A lone tryptophan sits among the hydrophobic side chains of this helical binding site, with arginines and glutamates along its margins. The target is the transcription and mRNA export factor SUS1 from Kickxellaceae, and the binder is an 85-residue minibinder. All structures and binding outcomes here are computed, not measured.

Target sequence: MASETTGIREELLRRFIESGERERLQEILRSKLHTSGWQDRVKDKCQKTIHESDEAADKLTVDNIAEQVTPYARTIVPEDIKAEILEDIRAFIYRALPENDS

Starting binder: MKLSDEELEKLLGPEKFKKFKEEKGEEEIEEFKYNLFEWLFNQGIFAMLVDKVFEEAINDPDKRPSLRKLLKEYKKKKKKGGKKK

Predicted starting complex, target first:
Amino acid sequence: MASETTGIREELLRRFIESGERERLQEILRSKLHTSGWQDRVKDKCQKTIHESDEAADKLTVDNIAEQVTPYARTIVPEDIKAEILEDIRAFIYRALPENDS
Amino acid sequence: MKLSDEELEKLLGPEKFKKFKEEKGEEEIEEFKYNLFEWLFNQGIFAMLVDKVFEEAINDPDKRPSLRKLLKEYKKKKKKGGKKK
Repeated sequence: MASETTGIREELLRRFIESGERERLQEILRSKLHTSGWQDRVKDKCQKTIHESDEAADKLTVDNIAEQVTPYARTIVPEDIKAEILEDIRAFIYRALPENDS
Repeated sequence: MKLSDEELEKLLGPEKFKKFKEEKGEEEIEEFKYNLFEWLFNQGIFAMLVDKVFEEAINDPDKRPSLRKLLKEYKKKKKKGGKKK
């Protein structure tokens, strides 16, 4: 059960990468988020998070900041951009699956 | 999406930027400048969307037969590449 699911996920991911779809969709999402102002808004949130913290410099890590900012970053993704990328990934799944007809 | 030093200073503020540069090695600073927004984008957003769709497909009973075929094709490849005896 868990082994079968893991194997399927690994094979889907392998095909997603090897087909070039992962890189293509990453670039599309990156471009759409940039145009939407997502990166600037996330940058502002990072700045606010860091300014409001008394943490020492050794705690200013990617992991610490990203953990605090990720919920906000996810919330502000425009719903139309999210829907487009989700549908593109679904289209990849459809194309990757074997046909059932004879 | 690599930060410049100027952008890093704006992000941290001048006091924390100075302490950050004093306390971190140069390689660590460059990793932070490159990785912060790359991590947020790749792991925070894109991977989440991919995981959502892959889980939808795996849990869809209508796709289960096709997914098993796909796994069988993977095992066939692995078997073909692996055995000598």

The binder's third helix runs along the site, past target Trp38 and Phe16, while its fourth lies against both ends of the target chain. Substitutions always refer to the binder, and each candidate is compared with the current lead, initially the starting design.

## Candidate 1

The p.Ile45Met + p.Ile58Val + p.Leu71Ile substitutions reduce predicted affinity. Methionine keeps target Trp38 and Val77 and reaches Leu33, but leaves Ala73 and Arg74. The shorter valine loses target Arg9, and the new isoleucine loses target Gly7. Thinner packing may be responsible, though no single substitution can be blamed.

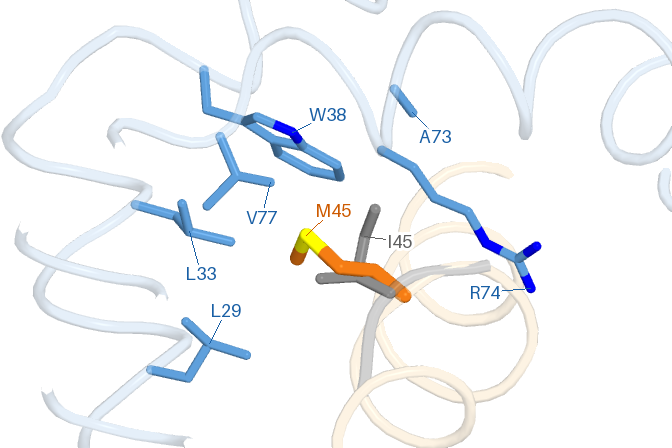
p.Ile45Met near target Trp38, Arg74 and Val77, with the old side chain gray, the new one orange and target residues blue. Each close-up shows one of several predicted models, with close polar atoms joined by dashes; some don't hold up in repeat predictions, and the text doesn't count them.

## Candidate 2

The p.Leu49Lys + p.Ser66Thr + p.Leu67His variant is dropped, with far worse predicted binding. No reliable complex emerges, so the new contacts are unknown. Binder Leu49 had rested on target Lys82, Ile85 and Leu86, Leu67 on target Ile8 and Leu97, and Ser66 had hydrogen-bonded to the target's Pro98 backbone. Making two greasy contacts polar is a plausible cause.

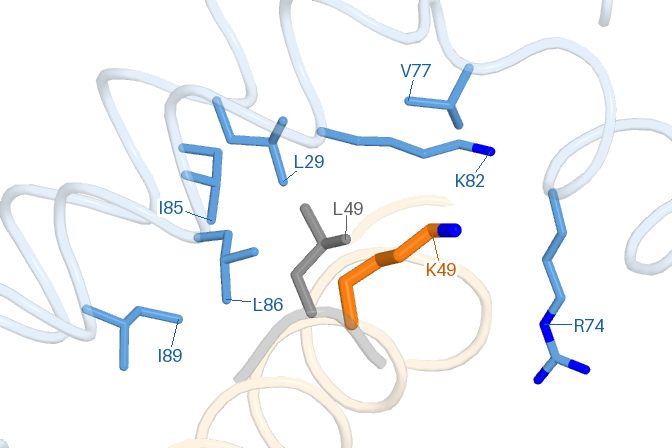
p.Leu49Lys among target Lys82, Ile85 and Leu86.

## Candidate 3

My reading of the prediction is that p.Lys77Arg strengthens binding. The lysine merely sat near a like charge, target Arg14. Arginine remains there, but lies against that side chain and forms a salt bridge with target Glu11, probably helped by its broad guanidinium group. Although binder Arg68 loses its bridge to target Glu4, this becomes the current lead.

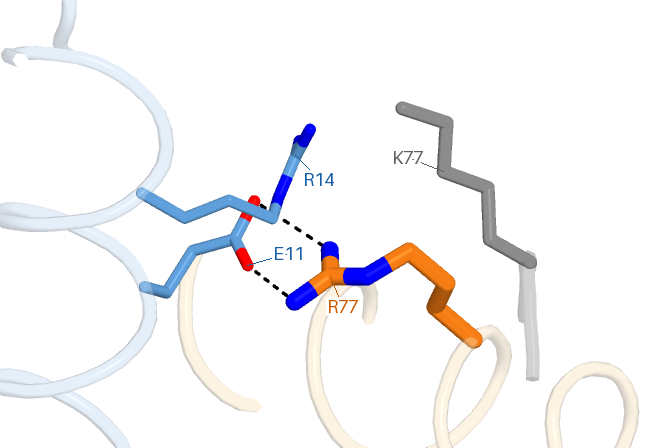
p.Lys77Arg beside target Glu11 and Arg14.

## Candidate 4

In the model, p.Glu38Ile + p.Leu71Phe + p.Glu73Tyr seems to bind less strongly than the current lead. Removing the glutamates breaks salt bridges to target Arg30 and Arg15. Isoleucine finds no lasting partner, tyrosine settles on target Pro98, and phenylalanine adds target Ser3. The new packing apparently cannot repay the lost charge pairs.

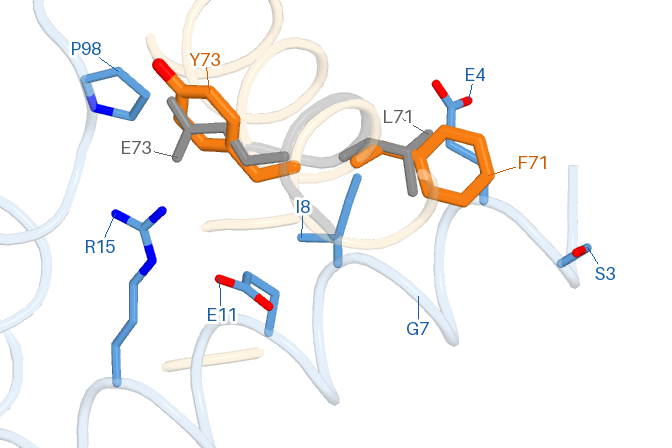
p.Leu71Phe and p.Glu73Tyr with target Ser3, Ile8, Arg15 and Pro98.

## Candidate 5

Think of p.Leu11Ile as neutral for predicted binding. Leucine lay against target Cys46, Gln47 and Ile50, whereas isoleucine meets Lys43 and Cys46. This patch appears indifferent to where the side chain branches, and the lead stands.

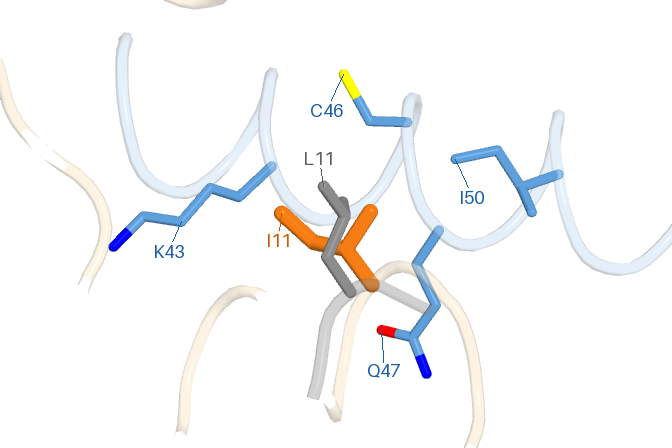
p.Leu11Ile near target Lys43, Cys46, Gln47 and Ile50.

## Candidate 6

With p.Leu40Ile, the binder's modelled hold is neither tighter nor looser. Isoleucine preserves the contacts with target Ala66 and Val69 and adds Trp38. Either isomer seems to fill this hydrophobic space adequately, so leucine stays.

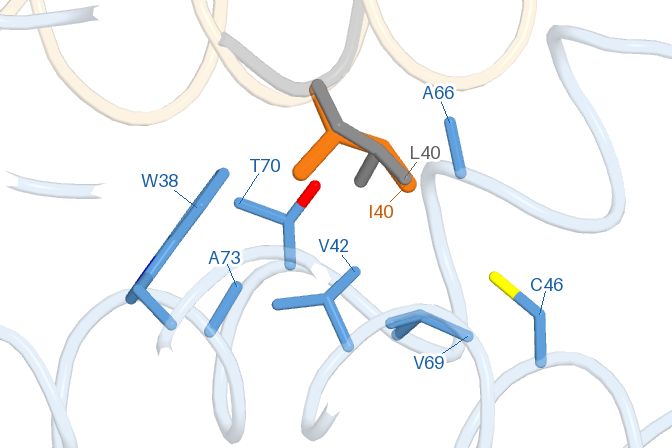
p.Leu40Ile among target Trp38, Ala66 and Val69.

## Candidate 7

The p.Glu56Gln substitution is neutral for predicted affinity and is set aside. The salt bridge to target Arg90 dwindles to a glancing contact. That pair may be worth little, as often happens when water competes for both charges.

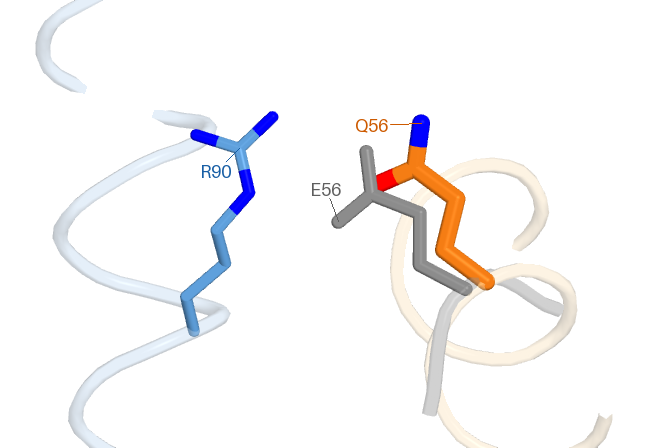
p.Glu56Gln beside target Arg90.

## Candidate 8

The p.Lys16Leu variant brings no computed gain or loss. Lysine hydrogen-bonded to the target backbone at Ile50 and Ser53; leucine cannot, but keeps target Leu60 and adds Ala57. Packing perhaps offsets the missing bonds, and the lead is unchanged.

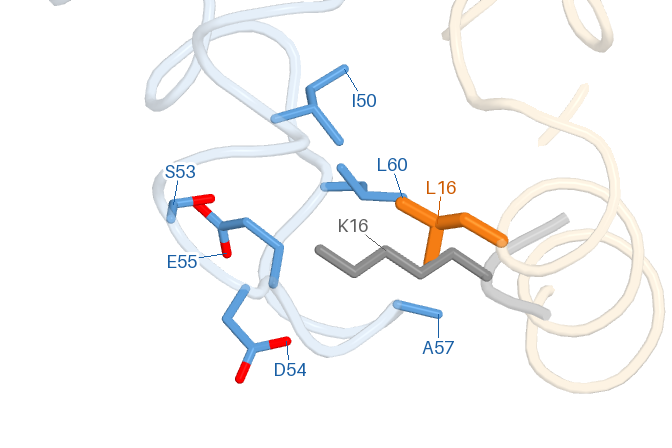
p.Lys16Leu near target Ile50, Ser53, Ala57 and Leu60.

## Candidate 9

From the model, I expect p.Lys19Glu + p.Phe46His + p.Pro65Ile to weaken binding. Binder Phe46 nestled among target Phe16, Arg22, Leu25, Gln26 and Leu29. The more polar histidine lies elsewhere, against target Arg30 and Trp38, hydrogen-bonding to Gln39. Glutamate leans on target Ala57, and isoleucine has no consistent partner. I suspect the vacated aromatic pocket, though it is not tested alone.

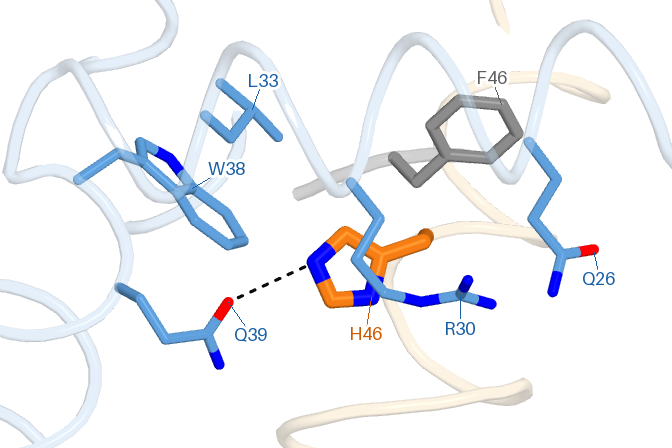
p.Phe46His near target Arg30, Trp38 and Gln39, with the old binder laid onto the new pose.

## Candidate 10

The p.Leu40Ile + p.Leu49Met + p.Ser66Gln variant appears, in the model, to bind about as strongly as the current lead, which stays. Isoleucine adds target Trp38 and Val42, methionine retains leucine's partners and reaches target Leu29, and glutamine preserves the bond to the target's Pro98 backbone. Keeping each position's chemical character may explain the tolerance.

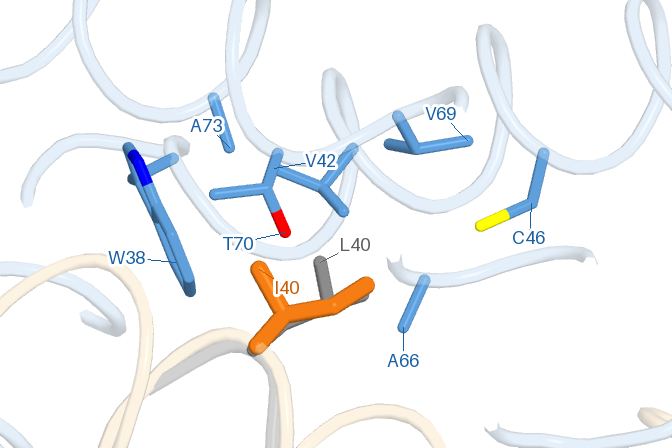
p.Leu40Ile with target Trp38, Val42, Ala66 and Val69.

## Candidate 11

Count p.Val53Glu as a large downgrade to predicted binding. Valine sat against target Leu86, Ile89 and Arg90. The binder now shifts, with glutamate lying against target Lys82 and Ile85 and pairing with Arg74, while binder Glu7 loses its bridge to target Lys43. This is a single substitution, and the likely lesson is that the hydrophobic seat will not accept a carboxylate.

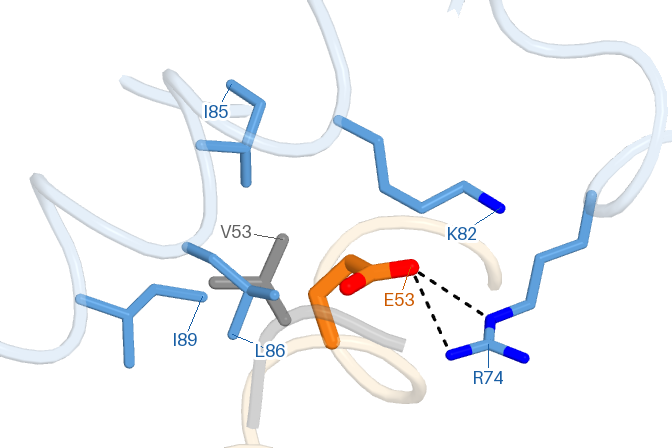
p.Val53Glu near target Arg74, Lys82 and Ile85, with the old binder laid onto the new pose.

## Candidate 12

With p.Phe37Ser + p.Asp51Met + p.Arg77Lys, the predicted hold is much looser. The binder moves, and serine replaces none of phenylalanine's packing around target Val42 and Lys43. Lysine gives up the bridge to target Glu11, undoing the earlier gain. Methionine finds target Leu13, Phe16 and Arg22, apparently too little compensation.

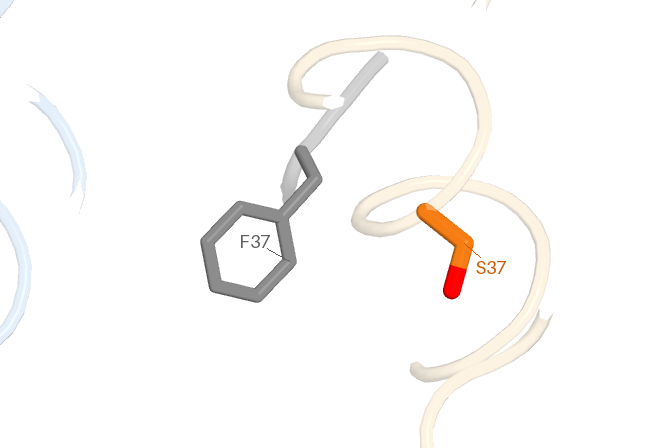
p.Phe37Ser with the old binder laid onto the new pose and no target residue close enough to draw.

## Candidate 13

The p.Leu11Ile + p.Trp39Thr + p.Gln43Lys substitutions enhance predicted affinity and are carried forward as the current lead. Isoleucine retains only target Cys46, threonine keeps target Val62 but loses Ala66, and lysine grazes target Arg74 as glutamine did. Elsewhere, binder Asn35 reaches target Val62, and binder Glu23 bonds to the backbone of target Asp58 despite their like charges. These contacts do not clearly explain the gain. Since p.Leu11Ile alone was neutral, the other substitutions or the combination probably matter.

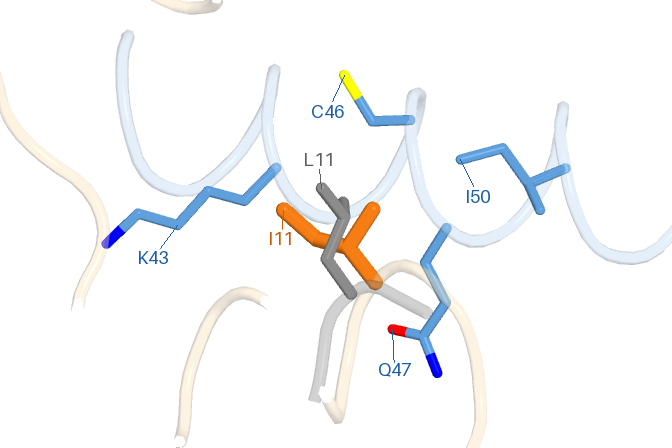
p.Leu11Ile with target Lys43, Cys46, Gln47 and Ile50.

## Candidate 14

The p.Met1Phe variant is predicted to bind worse and is discarded. Both side chains touch target Arg30, Trp38 and Gln39, so the contacts offer no explanation. Possibly flexible methionine fits this surface better than a rigid ring.

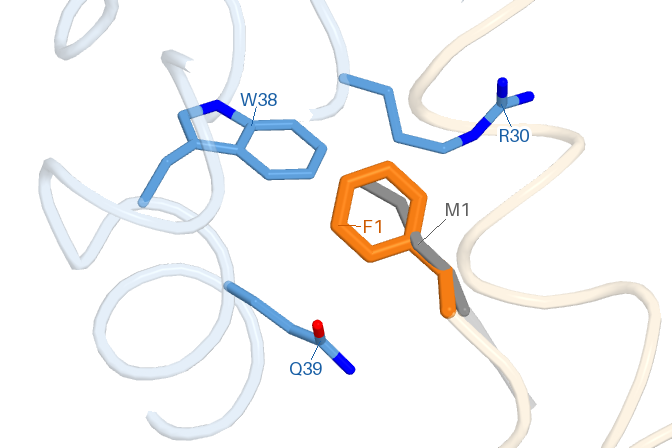
p.Met1Phe against target Arg30, Trp38 and Gln39.

## Candidate 15

I read p.Glu56Gln, now made on the newer lead, as leaving predicted binding unchanged. Again the bridge to target Arg90 fades, while binder Phe54 picks up target Ile89. The repeat suggests this charge pair is dispensable, but gives no reason to replace it.

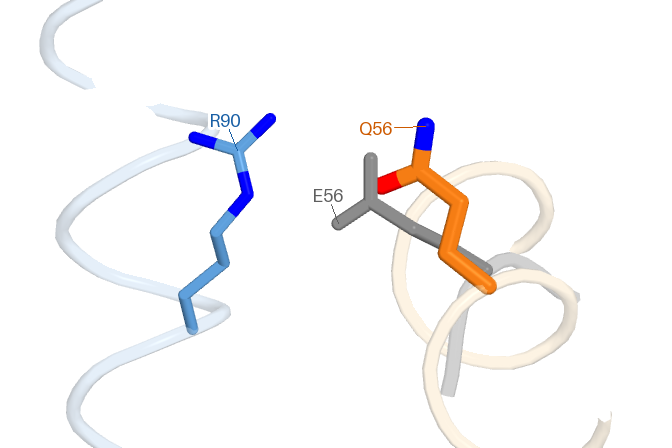
p.Glu56Gln next to target Arg90.

## Candidate 16

Modelled binding for p.Phe37Met + p.Phe54Tyr + p.Pro65Asp seems about as strong as for the current lead, which is retained. Methionine covers target Gln39, Val42 and Lys43 just as phenylalanine did. Tyrosine keeps target Leu12 and Ile93, loses Phe16 and Phe92, and gains Arg9 and a hydrogen bond to the Leu13 backbone. Aspartate lets go of target Asn100. Gains and losses may simply cancel.

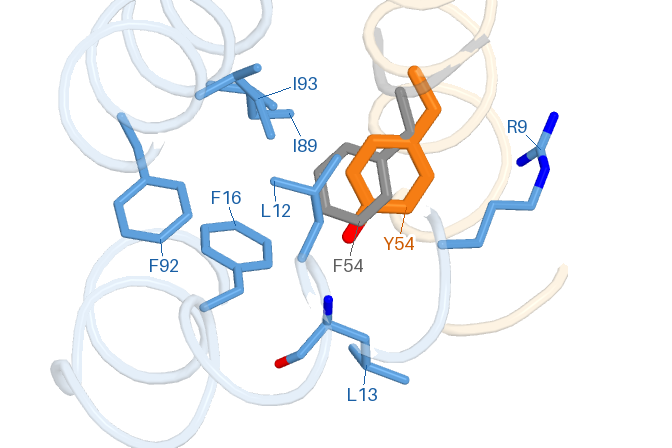
p.Phe54Tyr among target Arg9, Leu12, Leu13, Phe16, Phe92 and Ile93.

## Candidate 17

Consider p.Glu55Arg neutral for predicted binding; it is not kept. Reversing the charge removes the salt bridge to target Arg9, and the arginine finds no steady partner. Binder Asp51 takes over the pairing with target Arg9, which may cushion the loss.

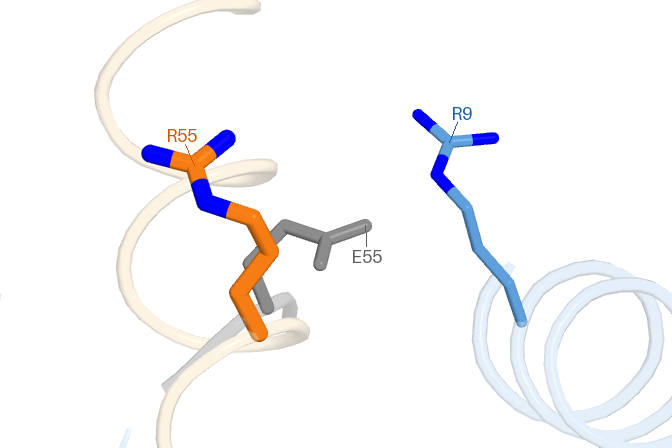
p.Glu55Arg near target Arg9.

## Candidate 18

With p.Phe20Ala + p.Leu40Ala + p.Ile58Lys, the computed hold is looser. Binder Phe20 had only brushed the target, but shrinking Leu40 forfeits packing on target Ala66 and Val69. Lysine keeps target Thr5 and Ile8 yet loses Arg9, whose charge could repel it. Reduced hydrophobic packing is a reasonable, unproven explanation.

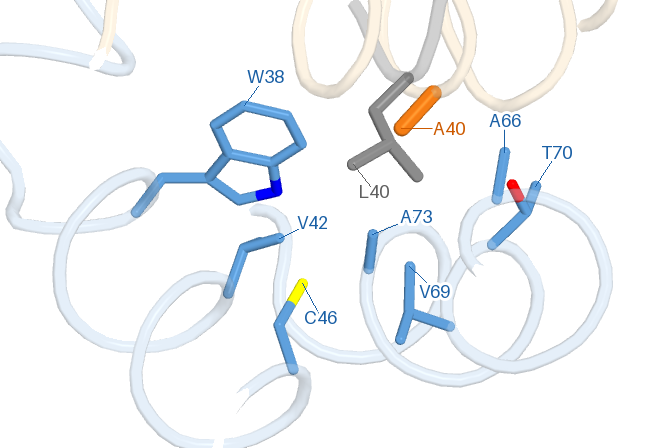
p.Leu40Ala with target Trp38, Ala66, Val69 and Ala73.

## Candidate 19

The p.Ile11Arg + p.Phe20Tyr + p.Asn42Asp substitutions leave predicted affinity about level and are not adopted. Arginine abandons target Cys46, and tyrosine makes no lasting contact. Aspartate keeps the hydrogen bond to target Gln26 and adds a salt bridge to Arg22, perhaps balancing binder Glu7's lost bridge to target Lys43.

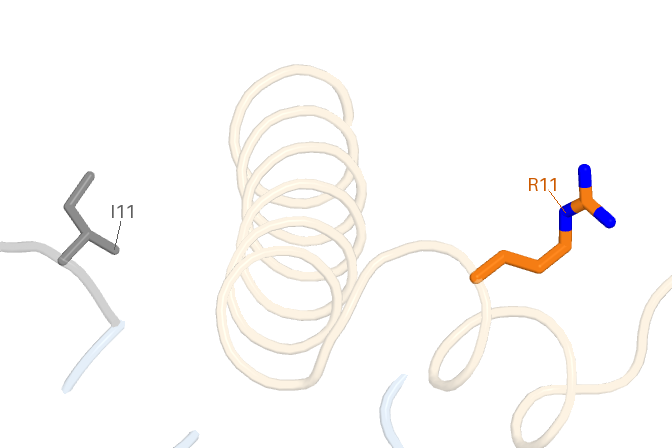
p.Ile11Arg with the old binder laid onto the new pose and no target residue near enough to draw.

## The final design

The best design overall is candidate 13, carrying p.Leu11Ile + p.Trp39Thr + p.Gln43Lys + p.Lys77Arg. It is predicted to bind better than the start, with a confidently modelled interface.

Final binder: MKLSDEELEKILGPEKFKKFKEEKGEEEIEEFKYNLFETLFNKGIFAMLVDKVFEEAINDPDKRPSLRKLLKEYKKRKKKGGKKK

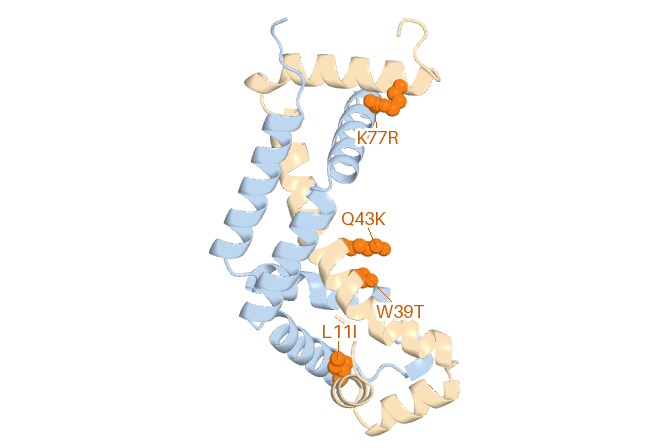
The whole final complex, with the target pale blue, the binder pale orange and side chains that differ from the start as orange spheres.

## What this target wants

The predictions favor a hydrophobic face along the binder's third helix: Phe37, Leu40, Phe41, Ile45, Phe46, Leu49, Val53, Phe54 and Ile58. The clearest evidence concerns binder Val53, where glutamate alone displaces the binder. Like-for-like changes are tolerated at binder positions 37, 40, 49 and 54, whereas small or polar replacements at 37, 40, 46, 49, 58 and 67 appear only in poorer combinations, where the blame is shared.

At the margins, the models favor arginine at binder position 77, facing target Glu11, and methionine over phenylalanine at position 1. Binder Glu38 and Glu73, paired with target Arg30 and Arg15, look worth keeping, while Glu55, Glu56 and positions 11 and 16 are more forgiving. Binder Thr39 and Lys43 belong to the best combination, with their separate contributions unresolved. Above all, the predictions argue against putting charge into the hydrophobic face or stripping away its bulk.